User: The target is a bacterial enzyme resembling RimI, the acetylase of ribosomal protein S18, and the binder is a nanobody.

Target sequence: MIRPYKPADKEILLKIFNLNIPIFFDKNEIEDFEKYLDQNAQTYLTVEVDNTIVGGTGYYINEKDASGRITWIFFDPSYSGKGLGKQSVEHCLKILSKDKRVEKLIVITSQLTYKFFEKFYFNIHRIEKNYWGGGGGGGGGGGLDLYEMEMSNEEKSAADNHNSVPLINL

Starting nanobody: EVQLVESGGGLVQPGGSLRLSCAASGFTVSSYVVSWVRQAPGKGLEWIGRILPSGSTKYNPSLKSLVTISRDNSKNTLYLQMNSLRAEDTATYYCAREFSPYWPKFYWGQGTTVTVSS

Structure prediction before any mutation:
């Protein structure tokens, strides 16, 4: 089940976020995520399985560039293989596709996970090598790369029309 | 508390050079993307360039030959070197730290004013 975030969820979400460091997120991001939850989490969503919080996902509309964005998406690794990522992306895309301010869709990810988003018709727009600098344990050229991915207006229009719902069910 | 304080602005003659400083506190400058941005009087914001945690820099193509961004991690300070200054480079110059690439918000400094005038 995907539901609106509430402040009582914060502690558990931070613990789950930490389980994804350093593999999927850089260690500096947990403080940024906490500040986001404290200040501007109106569009953040909590993901539950059997009344247990197992992760989160969110979206953001940046009116300056007319983009709809998927924000921090992550899950407890012990819940892998349950389609939670797919369900979360589909949920956010459904919301964003209905908002007339949104002309393009953007997601930020890494070299480890960009292929997951390609299944939703996101294409690589920009890669920034070693964006976070260090790579978890002291760098050595092993840090996470930033993958900025974009869904075109054509794919966004198909999703908005619900004709792409079978495509999102990948 | 995240803070950014710019300094080094002032009056400079056309063709001159100037180095601006951005002193960071409340975070490690080498762990975040930090940008320089300027706003000329009565104009919108103009992005100058940024430096990644890796040290990689990128510049606005129209300003690329005139500016250099550098960082001194021991002083937790970012620099903007500007050369061959023109009257149109008169502006308030800001450093800005990205909050996160996932949520495109920024922490801003107060700015430092550069006036290029003979």
């Amino acid at each position: 089940m995907i539901r609106p975030y509430k402040p009582a969820d914060k502690e558990i979400l931070l613990k789950i976020f930490n389980l994804n460091i350093p593999i999927f997120f850089d260690k500096n991001e947990i403080e940024d995520f906490e500040k986001y939850l404290d200040q501007n989490a109106q569009t953040y969503l909590t993901v539950e399985v059997d009344n247990t919080i197992v992760g989160g996902t969110g979206y953001y509309i940046n009116e300056k560039d007319a983009s709809g964005r998927i924000t921090w998406i992550f899950f407890d690794p012990s819940y892998s293989g349950k389609g939670l990522g797919k369900q979360s992306v589909e949920h956010c895309l459904k919301i964003l596709s209905k908002d007339k301010r949104v002309e393009k869709l953007i997601v930020i990810t890494s070299q480890l996970t960009y292929k997951f988003f390609e299944k939703f018709y996101f294409n690589i727009h920009r890669i920034e090598k070693n964006y976070w600098g260090g790579g978890g344990g002291g760098g050595g050229g092993g840090g996470l790369d930033l993958y900025e991915m974009e869904m075109s207006n054509e794919e966004k229009s198909a999703a908005d029309n619900h004709n792409s719902v079978p495509l999102i069910n990948l | 508390e995240v803070q950014l304080v710019e300094s080094g602005g002032g009056l400079v003659q056309p063709g001159g050079s100037l180095r601006l400083s951005c002193a960071a506190s409340g975070f490690t400058v080498s762990s975040y993307v930090v940008s320089w941005v300027r706003q000329a009087p009565g104009k919108g914001l103009e992005w100058i360039g940024r430096i990644l945690p890796s040290g990689s820099t990128k510049y606005n193509p129209s300003l690329k030959s005139l500016v250099t961004i550098s960082r001194d991690n021991s002083k937790n300070t970012l620099y903007l070197q500007m050369n061959s200054l023109r009257a149109e480079d008169t502006a308030t110059y800001y450093c800005a730290r990205e909050f996160s690439p996932y949520w495109p918000k920024f922490y801003w400094g107060q700015g430092t004013t550069v006036t290029v005038s003979s």

What is the site like?

Reply: Its helices contribute Glu29, Asp32 and Tyr36, its strands Tyr60, Arg69, Ile108 and Glu128, and its loops Trp72, Tyr131 and Trp132, among others. Numbering runs sequentially along each chain, without an antibody scheme. None of these binders has been made or assayed; structures and outcomes alike are computed.

User: The first step is Val33 to Ala in the binder's CDR1. The starting design has no reliable pose, so valine's contacts are unknown. Is this bad news for binding?

Reply: No, good news: predicted binding rises. Ala33 only grazes target Tyr131, so the smaller side chain may simply leave room for that ring. This design becomes the parent, on which further mutations are made.

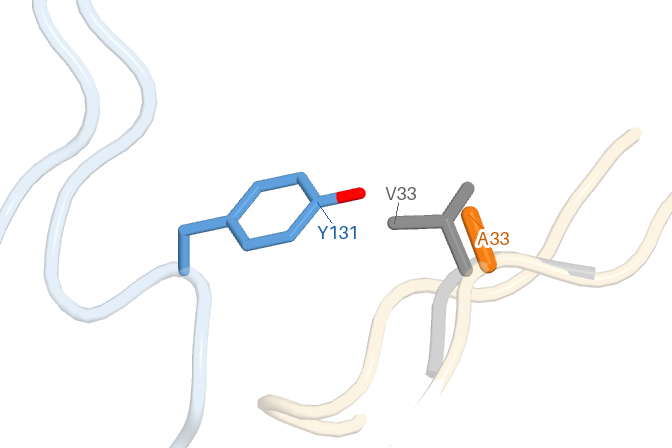
Val33 to Ala beside target Tyr131, with the old side chain gray, the new one orange and target residues blue. Here and below, any dashes link polar atoms that lie close in one sampled model; the text follows the consensus of the predictions, so the two can differ.

User: In CDR3, Pro104 rests against target Tyr60. Which direction does binding move with Pro104 to Glu?

Reply: Downward, in the prediction. No dependable pose remains to explain it, though proline's rigidity may help shape the loop. Pro104 stays.

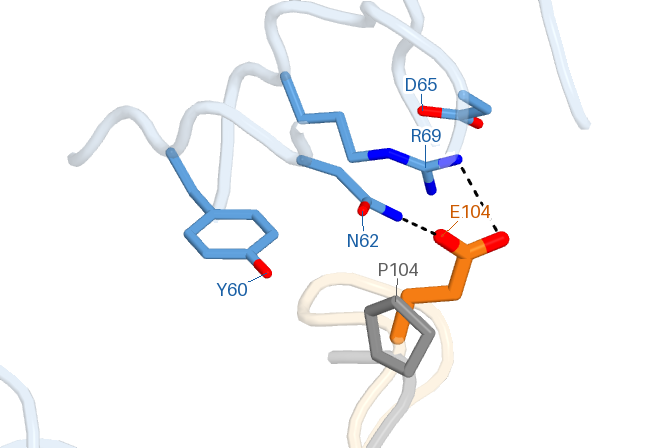
Pro104 to Glu, with target Tyr60, Asn62, Asp65 and Arg69.

User: Its neighbor Trp103 lies against target Tyr36, Asn40 and Tyr60. Does Trp103 to His compromise recognition?

Reply: No, predicted recognition is essentially unaffected. Histidine keeps target Tyr36 and Tyr60 and trades Asn40 for Thr71, while binder Ser100 leaves target Asp32. A smaller ring seems sufficient, but the parent keeps tryptophan.

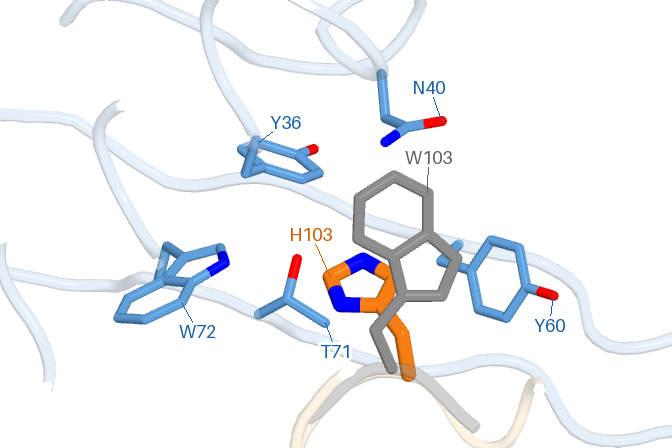
Trp103 to His, with target Tyr36, Asn40, Tyr60, Thr71 and Trp72.

User: Back at the proline touching target Tyr60, choose a label for Pro104 to Tyr: beneficial, detrimental or neutral.

Reply: Detrimental, by a large predicted margin. Again the binder cannot be placed reliably. With acidic and aromatic replacements both losing, proline's compact ring may be what matters.

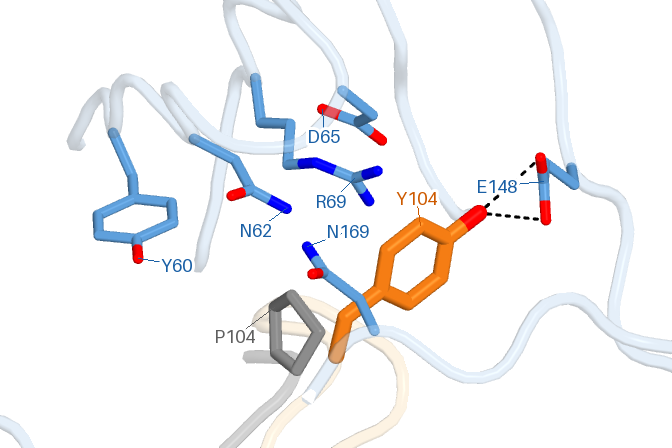
Pro104 to Tyr, with target residues including Tyr60, Asn62 and Arg69.

User: CDR3's Tyr102 hydrogen-bonds to target Glu29, contacts it along with Trp72 and Ile108, and makes a backbone hydrogen bond with Tyr60. How would binding shift with Tyr102 to His?

Reply: It is predicted to strengthen greatly. His102 keeps the hydrogen bond to target Glu29 and the packing on Trp72 and Ile108, shedding the rest. Binder Phe99 now meets target Asp32 and Tyr36, while binder Pro104 leaves target Tyr60. The smaller polar ring may let CDR3 settle better against the helical side of the site. This is the new parent.

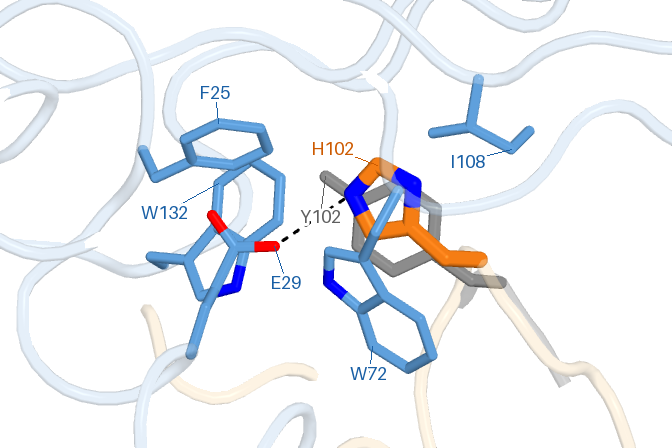
Tyr102 to His, with target Phe25, Glu29, Trp72, Ile108 and Trp132.

User: In CDR2, Pro53 sits against target Tyr131 and Trp132. Is Pro53 to Glu bad news?

Reply: Yes, predicted binding suffers. Glutamate touches target Trp132 and hydrogen-bonds to Asn28 and the Gly133 backbone, but approaches the like-charged Asp26. Binder Leu52 loses target Glu128, and binder Ser54 loses its backbone bond with target Tyr131. These costs apparently outweigh the gains, even a salt bridge from binder Arg97 to target Asp32.

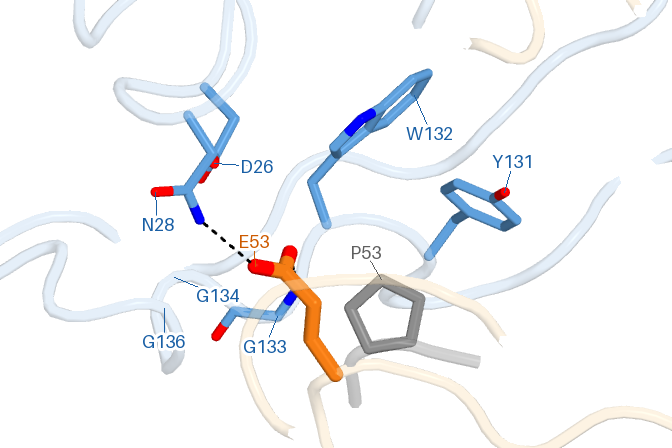
Pro53 to Glu, with target Asp26, Asn28, Tyr131, Trp132 and Gly133.

User: CDR3's Glu98 hydrogen-bonds to target Tyr131. Which way does binding go with Glu98 to Asp?

Reply: Sharply downward, as computed, with no trustworthy pose. Aspartate has the same charge but is one carbon shorter, so it may not reach the tyrosine.

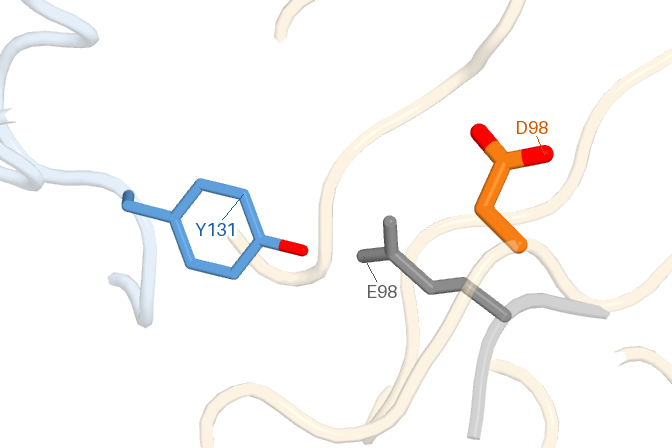
Glu98 to Asp, laid onto the parent's pose beside target Tyr131.

User: Does Pro53 to Ile, replacing the ring against target Tyr131 and Trp132, compromise recognition?

Reply: Yes, predicted recognition is severely compromised. Isoleucine keeps only Trp132 of that pair, and binder Arg50 ends up near the similarly charged target Arg126. Binder Leu52 and Ser54 lose the same contacts as with glutamate, suggesting that proline holds CDR2 in a shape that hydrophobicity alone cannot supply.

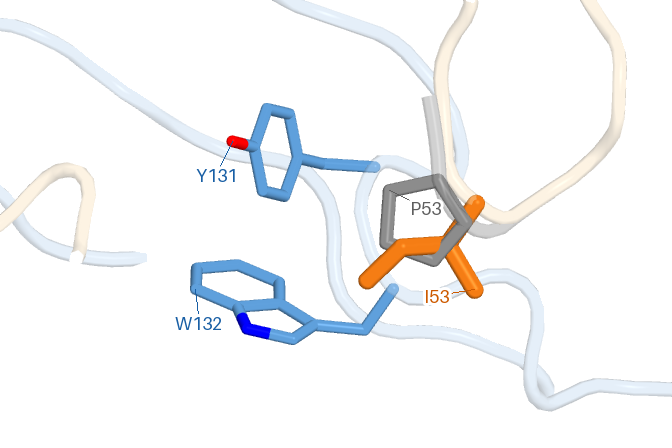
Pro53 to Ile, with target Tyr131 and Trp132.

User: CDR2's Ser54 bonds to target Tyr131, backbone to backbone. Is Ser54 to Gly beneficial, detrimental or neutral?

Reply: Neutral, by prediction. Glycine makes the same hydrogen bond, so the serine side chain looks dispensable. The parent is unchanged.

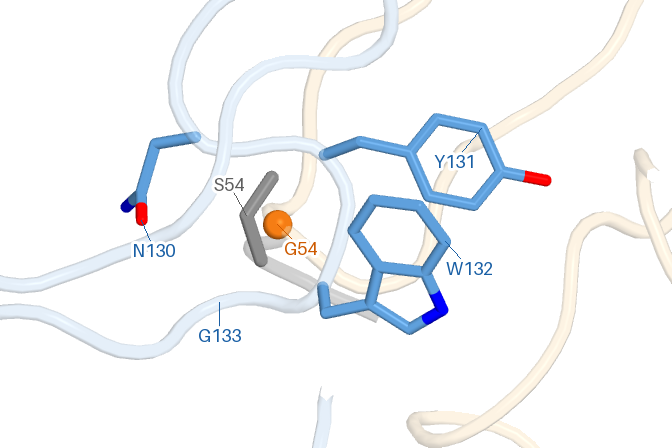
Ser54 to Gly, with target Asn130, Tyr131, Trp132 and Gly133.

User: In this parent, Trp103 contacts target Tyr36, Asn40, Tyr60, Thr71 and Trp72. How would binding shift with Trp103 to Ile?

Reply: It is expected to stay about level. Isoleucine retains all but Asn40, and binder Pro104 picks up target Tyr60 and Asn62. Packing here apparently needs no aromatic ring. The mutation is not carried forward.

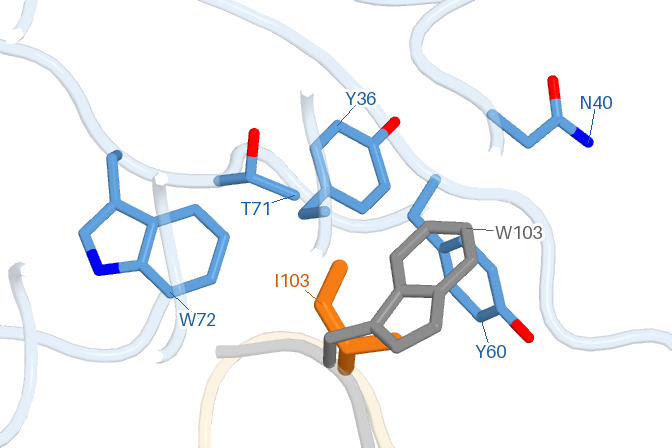
Trp103 to Ile, with target Tyr36, Asn40, Tyr60, Thr71 and Trp72.

User: CDR3's Ser100 nestles against target Trp72. Does Ser100 to His spell trouble?

Reply: Yes, modelled binding suffers badly, and no convincing pose emerges. There may be too little room for a ring, although no contacts are available to confirm that.

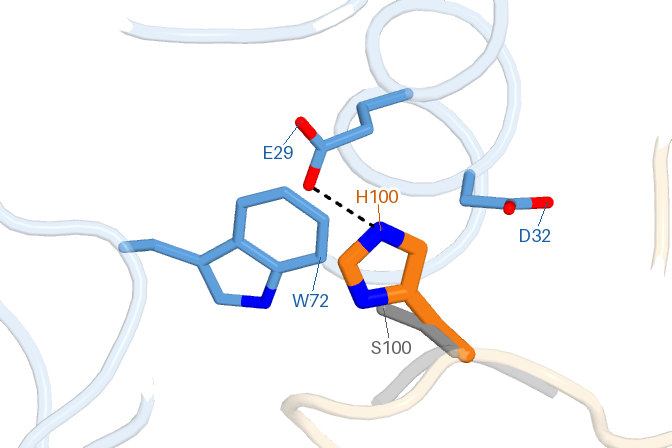
Ser100 to His, with target Glu29, Asp32 and Trp72.

User: Which direction does binding take with Ser54 to Tyr, at the backbone link to target Tyr131?

Reply: Downward, the prediction says. The new ring reaches target Trp132 and Gly133, but the backbone bond disappears. Binder Pro53 also loses target Tyr131 and Trp132, and binder Leu52 loses target Glu128. The added bulk probably displaces CDR2.

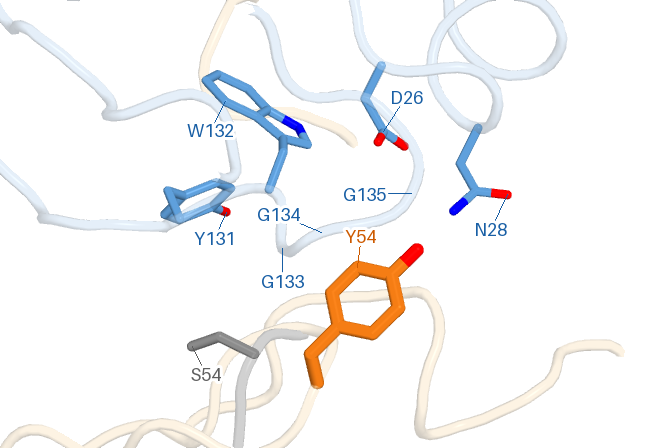
Ser54 to Tyr, with target residues including Tyr131, Trp132 and Gly133.

User: At that same link, does Ser54 to Met compromise recognition?

Reply: Yes, computed recognition weakens. Methionine touches target Asn130 and Gly133, and binder Lys58 gains a salt bridge with target Glu128, but the same CDR2 contacts vanish as with tyrosine. Since glycine is tolerated, size is the likely problem.

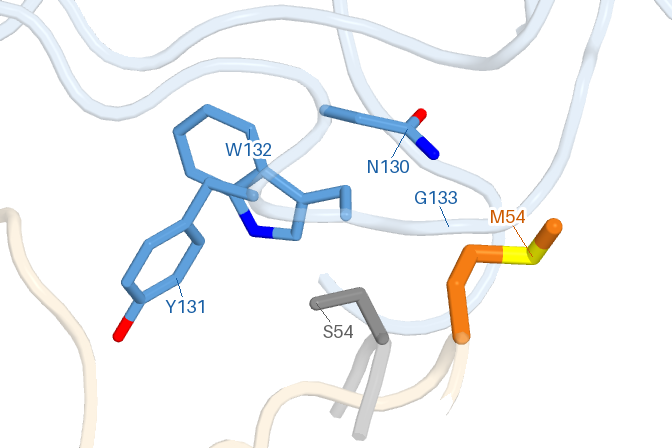
Ser54 to Met, with target Asn130, Tyr131, Trp132 and Gly133.

User: Glu98 to Tyr replaces the side chain that hydrogen-bonds to target Tyr131. Which label fits?

Reply: Detrimental, as modelled. Tyrosine merely brushes target Tyr131 and Leu170, and binder Leu52 loses target Glu128, despite some new packing elsewhere in CDR3. Together with the aspartate result, this suggests that glutamate places a hydrogen-bond acceptor at a suitable distance.

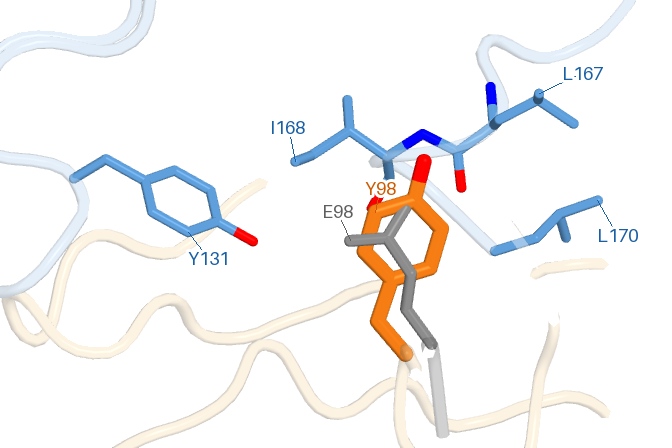
Glu98 to Tyr, with target Tyr131, Leu167, Ile168 and Leu170.

User: The binder's Tyr32, in CDR1, touches and hydrogen-bonds to the target's Asp32. How would binding shift with Tyr32 to His?

Reply: It is predicted to strengthen. Histidine makes the same contacts, so they do not explain the gain. This design becomes the parent.

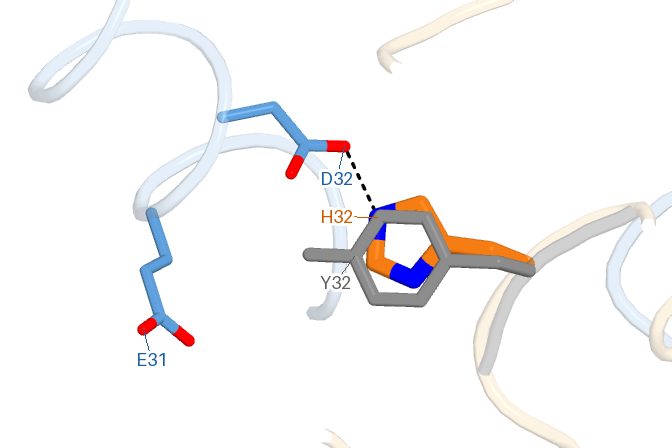
Binder Tyr32 to His, with target Glu31 and Asp32.

User: Pro104 now leans on target Arg69. Is Pro104 to Glu bad news in this parent?

Reply: Yes, predicted binding suffers again. Glutamate forms a salt bridge with target Arg69, a hydrogen bond with Asn62 and a backbone bond with Tyr60, but lies near the negative Asp65. Repulsion and lost rigidity may cost more than the new bonds return.

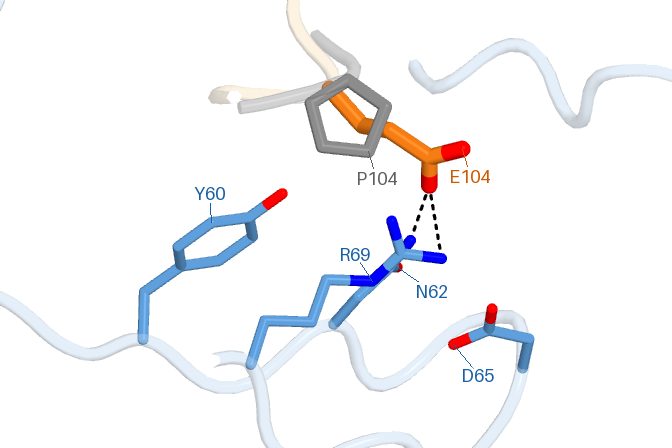
Pro104 to Glu in the updated parent, with target Tyr60, Asn62, Asp65 and Arg69.

User: CDR2's Lys58 has no lasting contact with the target. Where does binding move with Lys58 to Tyr?

Reply: Nowhere much; the prediction stays about flat. Tyrosine packs against target Glu128 and hydrogen-bonds to it, but binder Arg50 nears target Arg126, and binder Pro101 loses target Trp132. These effects may cancel. Lys58 stays.

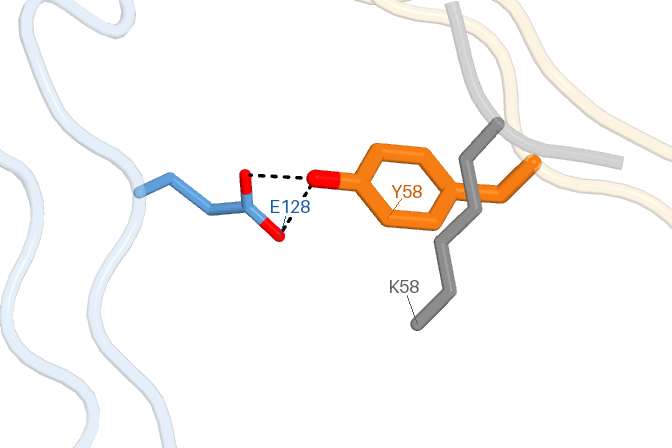
Lys58 to Tyr, with target Glu128.

User: Which design is best overall?

Reply: The one combining Val33 to Ala, Tyr102 to His and Tyr32 to His. It has a confidently modelled interface and is predicted to bind far better than the start.

Final sequence: EVQLVESGGGLVQPGGSLRLSCAASGFTVSSHAVSWVRQAPGKGLEWIGRILPSGSTKYNPSLKSLVTISRDNSKNTLYLQMNSLRAEDTATYYCAREFSPHWPKFYWGQGTTVTVSS

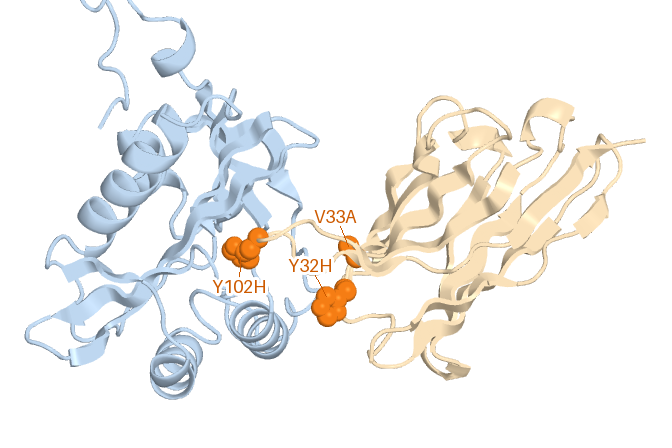
The final complex, with the target pale blue, the binder pale orange and the side chains that differ from the start as orange spheres.

User: What does this target want from a binder?

Reply: The predictions favor a CDR3 fitted closely to the site's aromatic residues. Binder Glu98 hydrogen-bonds to target Tyr131, Phe99 covers target Asp32, Lys35 and Tyr36, the small Ser100 meets target Trp72, and Pro101 lies against target Tyr131, Trp132 and Leu146. Histidine is preferred to tyrosine at binder positions 102 and 32, facing target Glu29 and Asp32 respectively, and alanine to valine at 33. Position 103 is more forgiving, accepting tryptophan, histidine or isoleucine against target Tyr36 and Tyr60.

In CDR2, they favor Pro53 against target Tyr131 and Trp132, with serine or glycine at 54 to preserve the backbone bond. Binder Arg50 and Leu52 engage target Glu128 through a salt bridge and packing.

They disfavor bulk at binder positions 54 and 100, shortening or enlarging Glu98, replacing Pro53 or Pro104, and placing acids near target Asp26 or Asp65. Extra contacts, even salt bridges, appear to be a poor trade when they disturb the fit of these loops.